# Reading the interface between a minibinder and a DsrE family protein

The starting design is a 92-residue minibinder with three helices, modelled against a DsrE family protein from Skermanella, or possibly one domain of it.

Target: MGPAVRRLAAALVLAGAAFGGAGHSPASADTVLASPEPSPEAPRRLLLQLTSSDEKDINNLFYNAVNVQDFYGQDNAEVVIVAFGAGMQALYADVSPVAERVRSLMRYGVAFIGCANTMKTQNRTPADLIPGVEVVTAGVAEIVERQLAGWVYVRP

Starting design: NEERRRRRLRRRRRLSWRFRRADEDPENQELLEEVLEFLDAIEDYIEEEGVDVHINELLGGEMEPGLTLEQTMQRLEERIIERVEEERRRRQ

Structure prediction before any mutation:
């Protein structure tokens, strides 16, 4: 075995050892992110359904929205809450048991979408909504179309 | 600053999603960018003048489903102009 082959073998060993030993920290047991990882240009896109008027259910939903933003970082997660049926009560400024929490979540980048068909059934107009709430014709259809566009649906 | 950058990112995402069919018409994409630039300039003015207005609150509330991008832009411009004029009067 010539001297040149020994030097090449030594170089490969050193490169491998430096690469293999240099950057790995002990892993903690936590969620493993799917590739590609989220970024401001390609965030995780979460879609949450709000159909309960029960304050405990509403607050639990909001808690999970915050958990997702905290986990990924606000710039790396896009969270949308779609309300219809009984869930619309959370979005009417005059009757919402959680109006301040809705306003707070909107300040932190959570979007709220109401259902115009539900509002008609409940004799409500867009003027009744907490400022900043968006409206679509049918909340269920919005959920369908967003899922078809790659949004991840979760109902906590 | 970081908070302003985050607000602008959220605003861009929200309007881009609402008018995602702008990809079907290049002129609508240009209009969307013009609206976003206008809102950015208004936010800069608000911050420089120290006006306590949350621009995010102007993007919803009374917008109806089915509005075109042009109609939405007109409503936003009208609301922003009114809000800024009200604040200017209050400060005098």
């Amino acid at each position: 075995m010539g001297p040149a082959v020994r030097r090449l073998a030594a170089a490969l060993v050193l490169a491998g050892a430096a690469f293999g030993g240099a950057g790995h920290s002990p892993a903690s047991a936590d969620t493993v992110l799917a590739s590609p990882e989220p970024s401001p240009e390609a965030p995780r896109r979460l879609l949450l359904q709000l159909t309960s008027s029960d304050e405990k259910d509403i607050n639990n939903l909001f808690y999970n929205a915050v958990n997702v933003q905290d986990f990924y970082g606000q710039d790396n997660a896009e969270v949308v809450i779609v309300a219809f049926g009984a869930g619309m009560q959370a979005l009417y400024a005059d009757v919402s048991p959680v109006a301040e929490r809705v306003r707070s979540l909107m300040r932190y980048g959570v979007a709220f979408i109401g259902c115009a068909n539900t509002m008609k059934t409940q004799n409500r107009t867009p003027a009744d909504l907490i400022p900043g709430v968006e409206v679509v014709t049918a909340g269920v259809a919005e959920i369908v179309e967003r899922q078809l566009a790659g949004w991840v649906y979760v109902r906590p | 600053n970081e908070e302003r950058r985050r607000r602008r990112l959220r605003r861009r995402r929200r309007l881009s999603w609402r008018f995602r069919r702008a990809d079907e018409d290049p002129e609508n994409q240009e209009l969307l960018e013009e609206v976003l630039e206008f809102l950015d300039a208004i936010e800069d003015y608000i911050e420089e003048e120290g006006v306590d207005v949350h621009i995010n609150e102007l993007l919803g509330g009374e917008m109806e489903p089915g509005l075109t991008l042009e109609q939405t832009m007109q409503r936003l411009e009208e609301r922003i102009i009114e809000r800024v004029e009200e604040e200017r009067r209050r400060r005098q």

The binder lays its arginine-rich first helix along the target. Its R6 and R14 form salt bridges with target D75 and E134, while its R10 and R13 hydrogen-bond to the target's backbone. Binder W17 rests against target R146, A149 and W151 and hydrogen-bonds to E142. In a binder loop, G61 pairs backbone to backbone with target V133, and P65 lies against target V135 and V136.

All structures and outcomes here are computed, and none is a laboratory measurement. Each round mutates the reference, meaning the best design so far.

## Round 1

What does W17->I / P65->I do to the binder?

Prediction: Binding is expected to be impaired, and the variant cannot be placed reliably. Isoleucine lacks both the broad ring that meets target R146, A149 and W151 and the NH that bonds to E142. It also removes the rigid proline beside target V135 and V136. Either loss could matter.

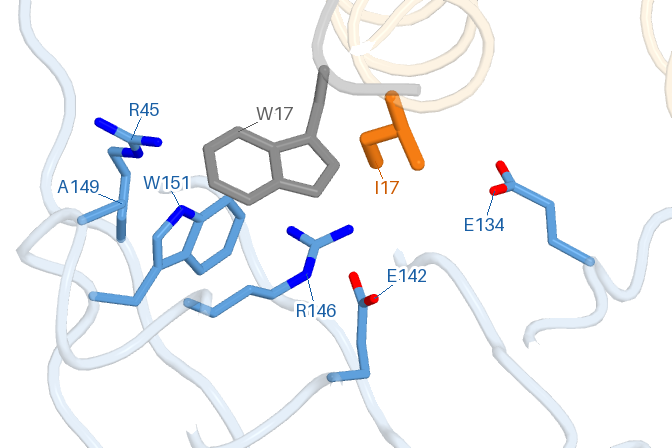
W17->I overlaid on the earlier pose near target E142, R146, A149 and W151, with the old side chain gray, the new one orange and target residues blue. Dashes in these pictures mark polar contacts in a single prediction; a bond that most other predictions lack is treated as absent in the text.

## Round 2

How does the binder fare with R13->F / G60->N?

Prediction: The pair is predicted to impair binding, leaving the pose uncertain. Binder R13 hydrogen-bonds to the backbone of target P40 and D75, which a phenylalanine side chain cannot do. Binder G60 only grazes target G132 and V133, but asparagine may restrict the loop's shape.

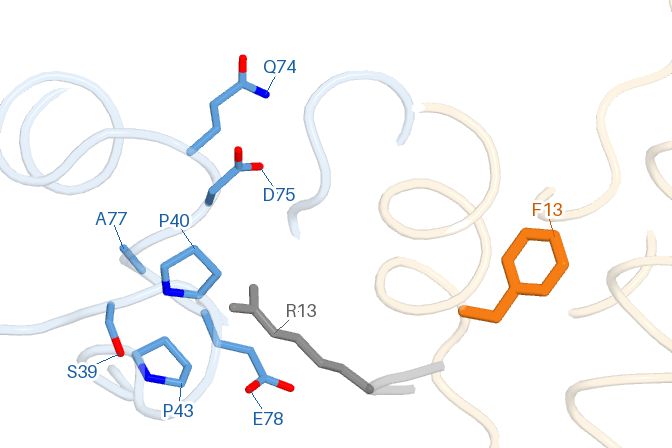
R13->F overlaid on the earlier pose, among target P40, P43, D75 and E78.

## Round 3

What follows from R14->N alone?

Prediction: Modelled binding is impaired, with no dependable placement. Binder R14 lies along target E134, forms a salt bridge with it and hydrogen-bonds to the backbone of G132. Asparagine is polar but short and neutral, suggesting that this site needs reach, positive charge or both.

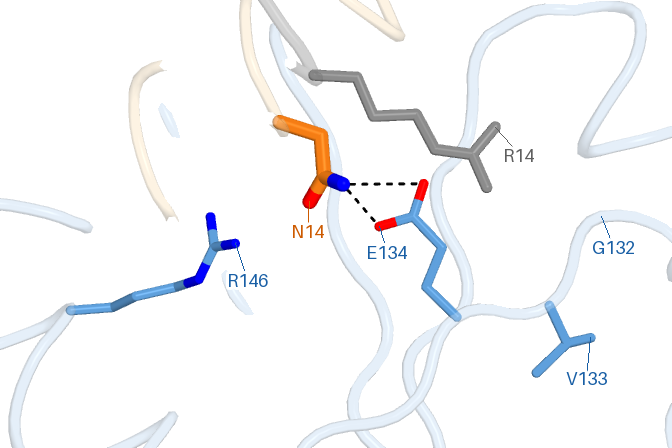
R14->N with target G132, V133, E134 and R146.

## Round 4

What is the effect of L9->F in the first helix?

Prediction: This mutation is predicted to impair binding, and no clear pose emerges. Binder L9 only brushes target D75, so lost contact explains little. A bulky aromatic ring may fit poorly beside that acidic loop.

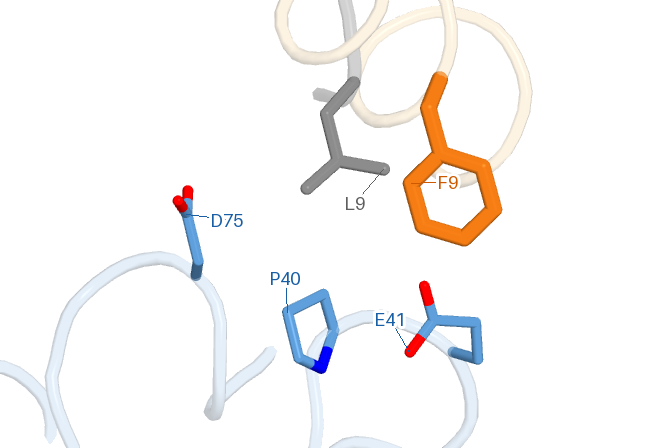
L9->F near target P40, E41 and D75.

## Round 5

How does R6->K / G60->S compare with the reference?

Prediction: Computed binding is impaired, and the binder's position becomes uncertain. Lysine keeps the charge that binder R6 offers target D75, though with different hydrogen-bonding geometry. Serine replaces the flexible glycine near target G132 and V133. The cost cannot be assigned to either mutation.

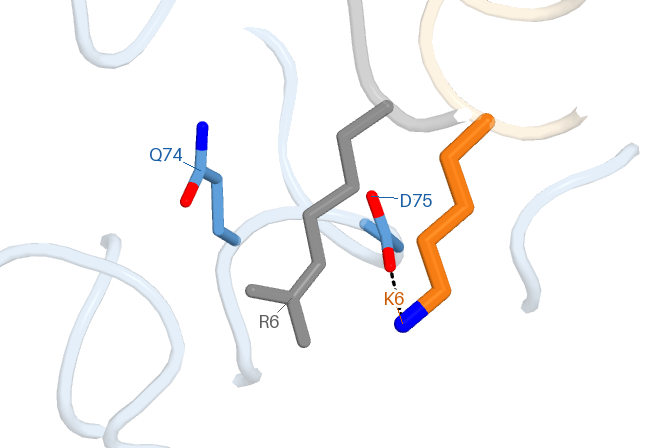
R6->K beside target Q74 and D75.

## Round 6

What happens with P65->E in the binder's loop?

Prediction: The model points to impaired binding and gives no trustworthy pose. Glutamate puts a charge where proline touches the nonpolar target residues V135 and V136. Since isoleucine here also belongs to a poorer variant, proline's constraint on the backbone may matter too.

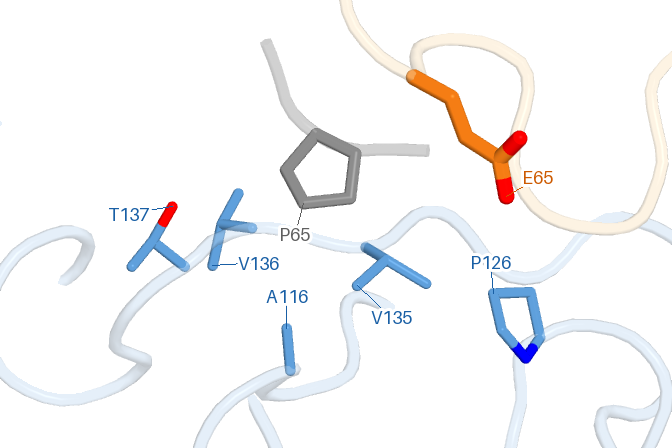
P65->E overlaid on the earlier pose, near target V135, V136 and T137.

## Round 7

What does R10->W / E62->P bring?

Prediction: Together they are predicted to improve binding, and this variant becomes the reference. Binder W10 gives up arginine's hydrogen bond to the backbone of target R107 but keeps contact with Y108 and G109, a surface that plausibly suits a flat ring. Binder P62 settles against target P126, which glutamate hardly reached.

Elsewhere, binder R6 meets target Q74, binder H54 meets target R107, and binder E57 gains a backbone hydrogen bond with target G132. Binder P65 leaves target V135 and V136, so those contacts appear dispensable in this arrangement.

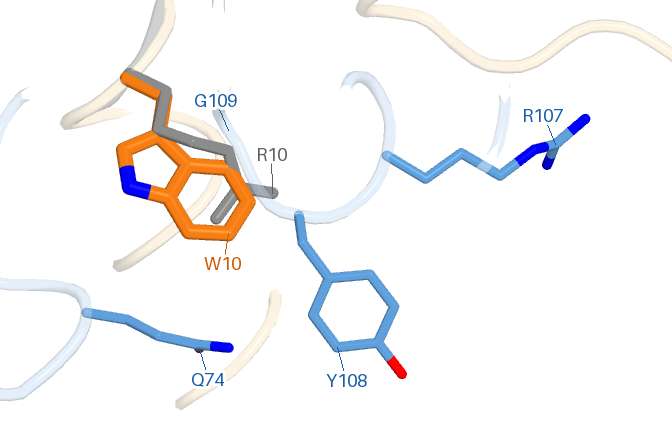
R10->W with target Q74, R107, Y108 and G109.

## Round 8

Where does R20->P / H54->F leave the design?

Prediction: Binding is predicted to be greatly impaired, with no reliable pose. Binder R20 has little contact with target A149, but proline could disrupt the helix just beyond binder W17. Phenylalanine also removes histidine's polar ring nitrogens beside target R107.

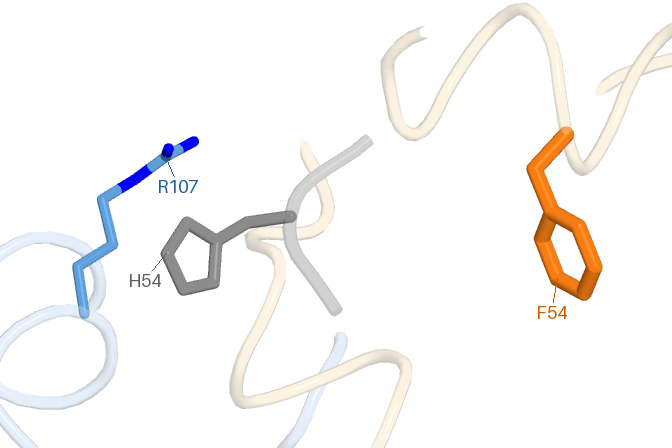
H54->F overlaid on the earlier pose, next to target R107.

## Round 9

What comes of V35->F in the second helix?

Prediction: Predicted binding improves, and F35 is carried forward. Neither side chain touches the target consistently, so contacts do not explain the gain. The larger ring might support the binder's own fold.

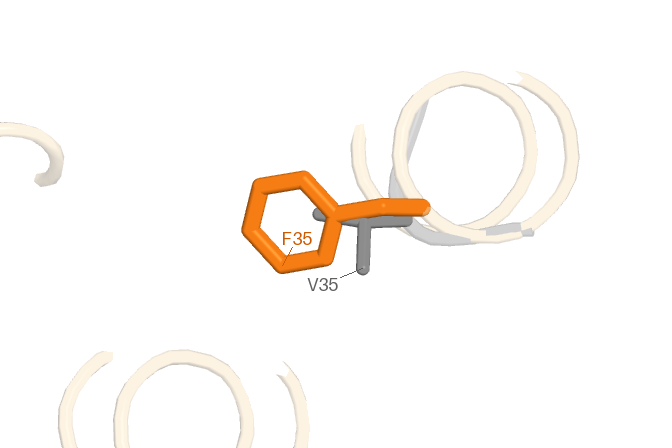
V35->F, with no target residue close enough to be drawn.

## Round 10

How does the design respond to R6->L / N56->P?

Prediction: The pair is expected to improve binding, and both mutations join the reference. Binder L6 trades a hydrogen bond to target Q74 and a salt bridge with D75 for close contact with both residues. Binder P56 rests against target M106, replacing asparagine's hydrogen bond to that residue's backbone. Snug nonpolar contact apparently can stand in for these polar bonds.

Binder W10 and R13 gain hydrogen bonds to the backbone of target Q74 and A77, respectively, and binder W17 regains contact with target W151. Binder R18 loses a salt bridge with target E134.

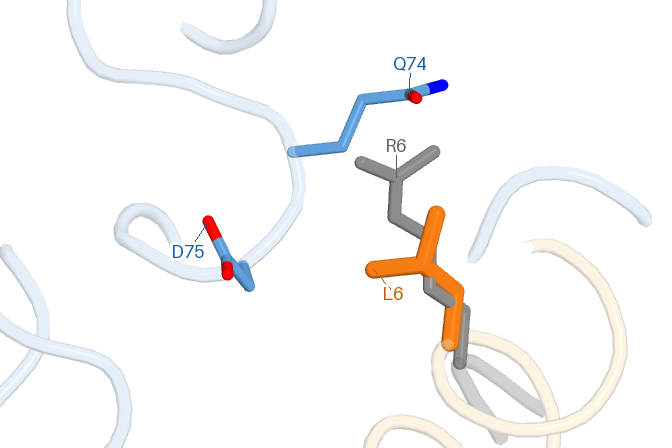
R6->L beside target Q74 and D75.

## Round 11

What changes with R18->M / L59->R?

Prediction: Modelled binding is severely impaired. Binder M18 loses arginine's contact with target E134, and binder R59 only skims target G132 and E134, so moving the charge seems to offer no substitute. Binder R14 also loses close contact with target E134, binder H54 leaves target R107, and binder W10 loses its bond to the backbone of target Q74.

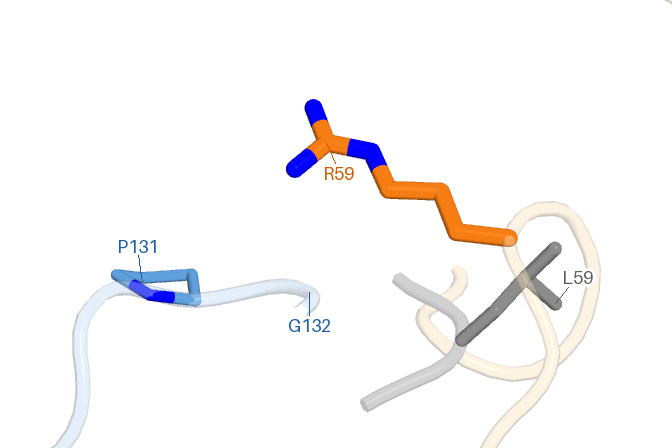
L59->R near target P131 and G132.

## Round 12

What is the result of W10->L / H54->D?

Prediction: A large impairment of binding is predicted, and the pose shifts. Binder L10 keeps only target G109, losing tryptophan's contacts with Q74 and Y108. Binder D54 makes no lasting contact where histidine touched and hydrogen-bonded to target R107, so opposite charge alone seems insufficient. Binder R5 loses its salt bridge with target D75, and binder P56 parts from target M106.

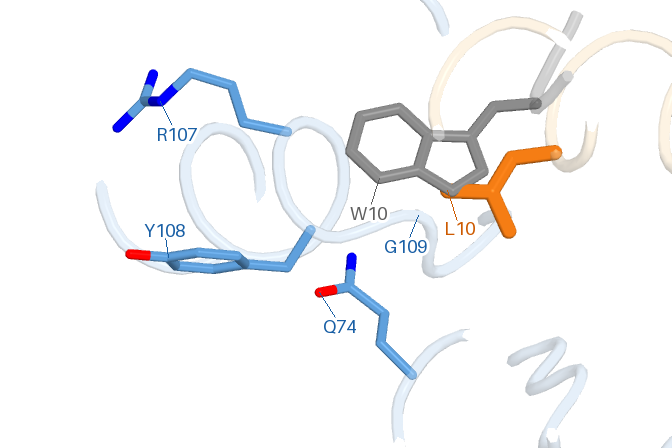
W10->L with target Q74, R107, Y108 and G109.

## Round 13

What about Q29->R / R91->Q, in the second and third helices?

Prediction: Computed binding improves, making this the new reference. Neither position contacts the target steadily before or after, and binder E57 even loses a salt bridge with target R107. The contacts leave this gain unexplained.

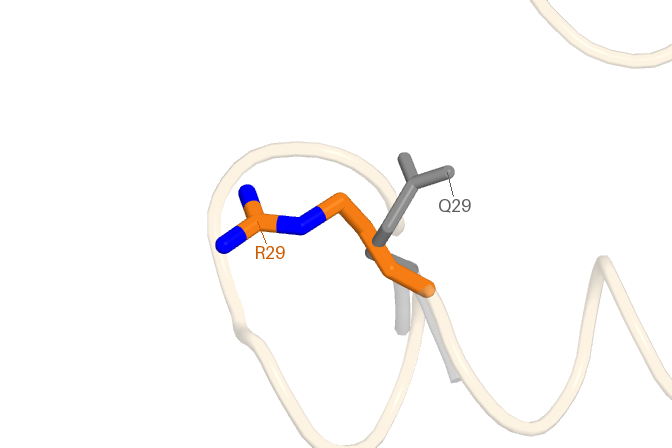
Q29->R, with no target residue near enough to be shown.

## Round 14

How does the binder's loop respond to E57->A / G61->A?

Prediction: These mutations are predicted to impair binding substantially, and the binder moves. Its A57 still touches target P131 but loses the salt bridge with R103 and the backbone bond with G132. Its A61 loses glycine's backbone bond with target V133. Alanine can form such bonds, so a changed loop shape is a plausible cause. Binder H54, P56 and P62 also lose contacts, although binder R14 gains one with target A111.

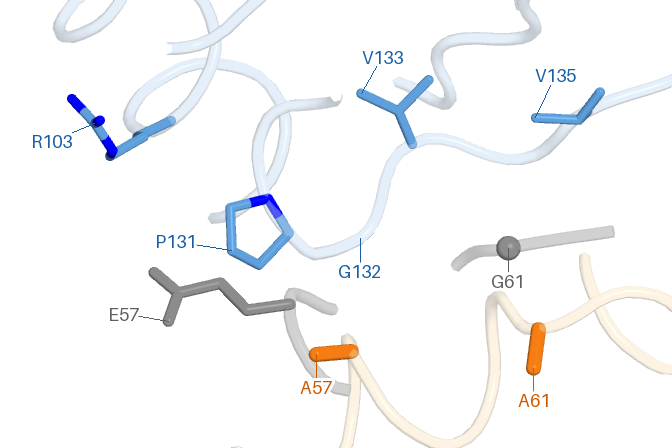
E57->A / G61->A with target R103, P131, G132, V133 and V135.

## Round 15

What does L9->N / G60->A do?

Prediction: Expected binding is badly impaired, and the pose is unresolved. Binder L9 now lies against target D75, and asparagine offers less nonpolar surface and favors helices less. Binder G60 only grazes target G132, V133 and E134, yet every variant replacing it fares worse. Its flexibility may matter, though it is never changed alone.

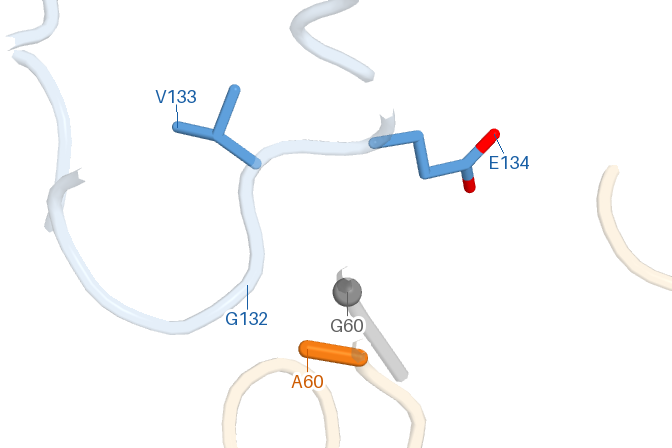
G60->A near target G132, V133 and E134.

## Round 16

How does R14->L / E57->S turn out?

Prediction: The model indicates greatly impaired binding, without a credible placement. Leucine cannot reproduce binder R14's salt bridge with target E134 or its hydrogen bond to the backbone of G132. Serine lacks the charge with which binder E57 pairs with target R103. Both losses echo the earlier substitutions at these positions.

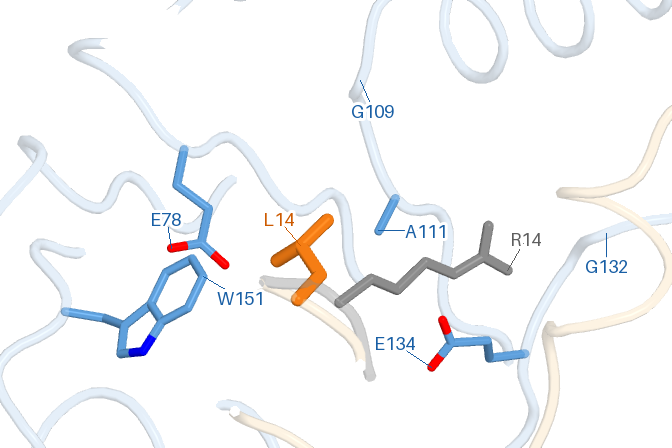
R14->L overlaid on the earlier pose, near target A111, G132, E134 and W151.

## The best design and what the target favors

The best design comes from round 13 and carries R6->L / R10->W / Q29->R / V35->F / N56->P / E62->P / R91->Q. Its predicted binding is far better than that of the starting design, and its interface is modelled with confidence.

Final design: NEERRLRRLWRRRRLSWRFRRADEDPENRELLEEFLEFLDAIEDYIEEEGVDVHIPELLGGPMEPGLTLEQTMQRLEERIIERVEEERRRQQ

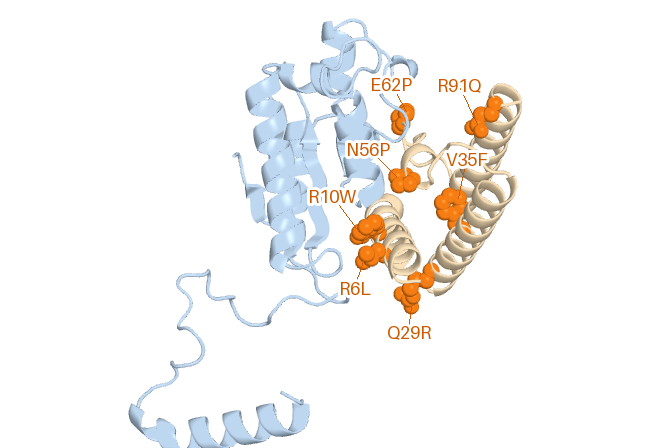
The whole final complex, with the target pale blue, the binder pale orange and side chains that differ from the start as orange spheres.

Along the binder's first helix, the predictions favor tryptophan at 10, against target Q74, Y108 and G109, and at 17, against target E142, R146, A149 and W151. They favor arginine at 13 for the backbone of target P40, D75 and A77, at 14 and 18 for E134, and at 5 for D75. Leucines at binder positions 6 and 9 suit the surface around target D75.

In the binder's loop, they favor H54 beside target R107, glutamate at 57 for target R103, and prolines at 56 and 62 against target M106 and P126. Glycines at 60 and 61 and proline at 65 are worth keeping, probably for a shape that lets the loop pair with the backbone of target G132 and V133. Many of these preferences rest on paired mutations; only those for R14, L9, P65 and the off-interface F35 have support from single changes.

The predictions argue against shortening or neutralizing the binder's R14 and E57, shrinking its tryptophans, adding an aromatic ring at 9, placing proline in its first helix or replacing its loop glycines at 60 and 61.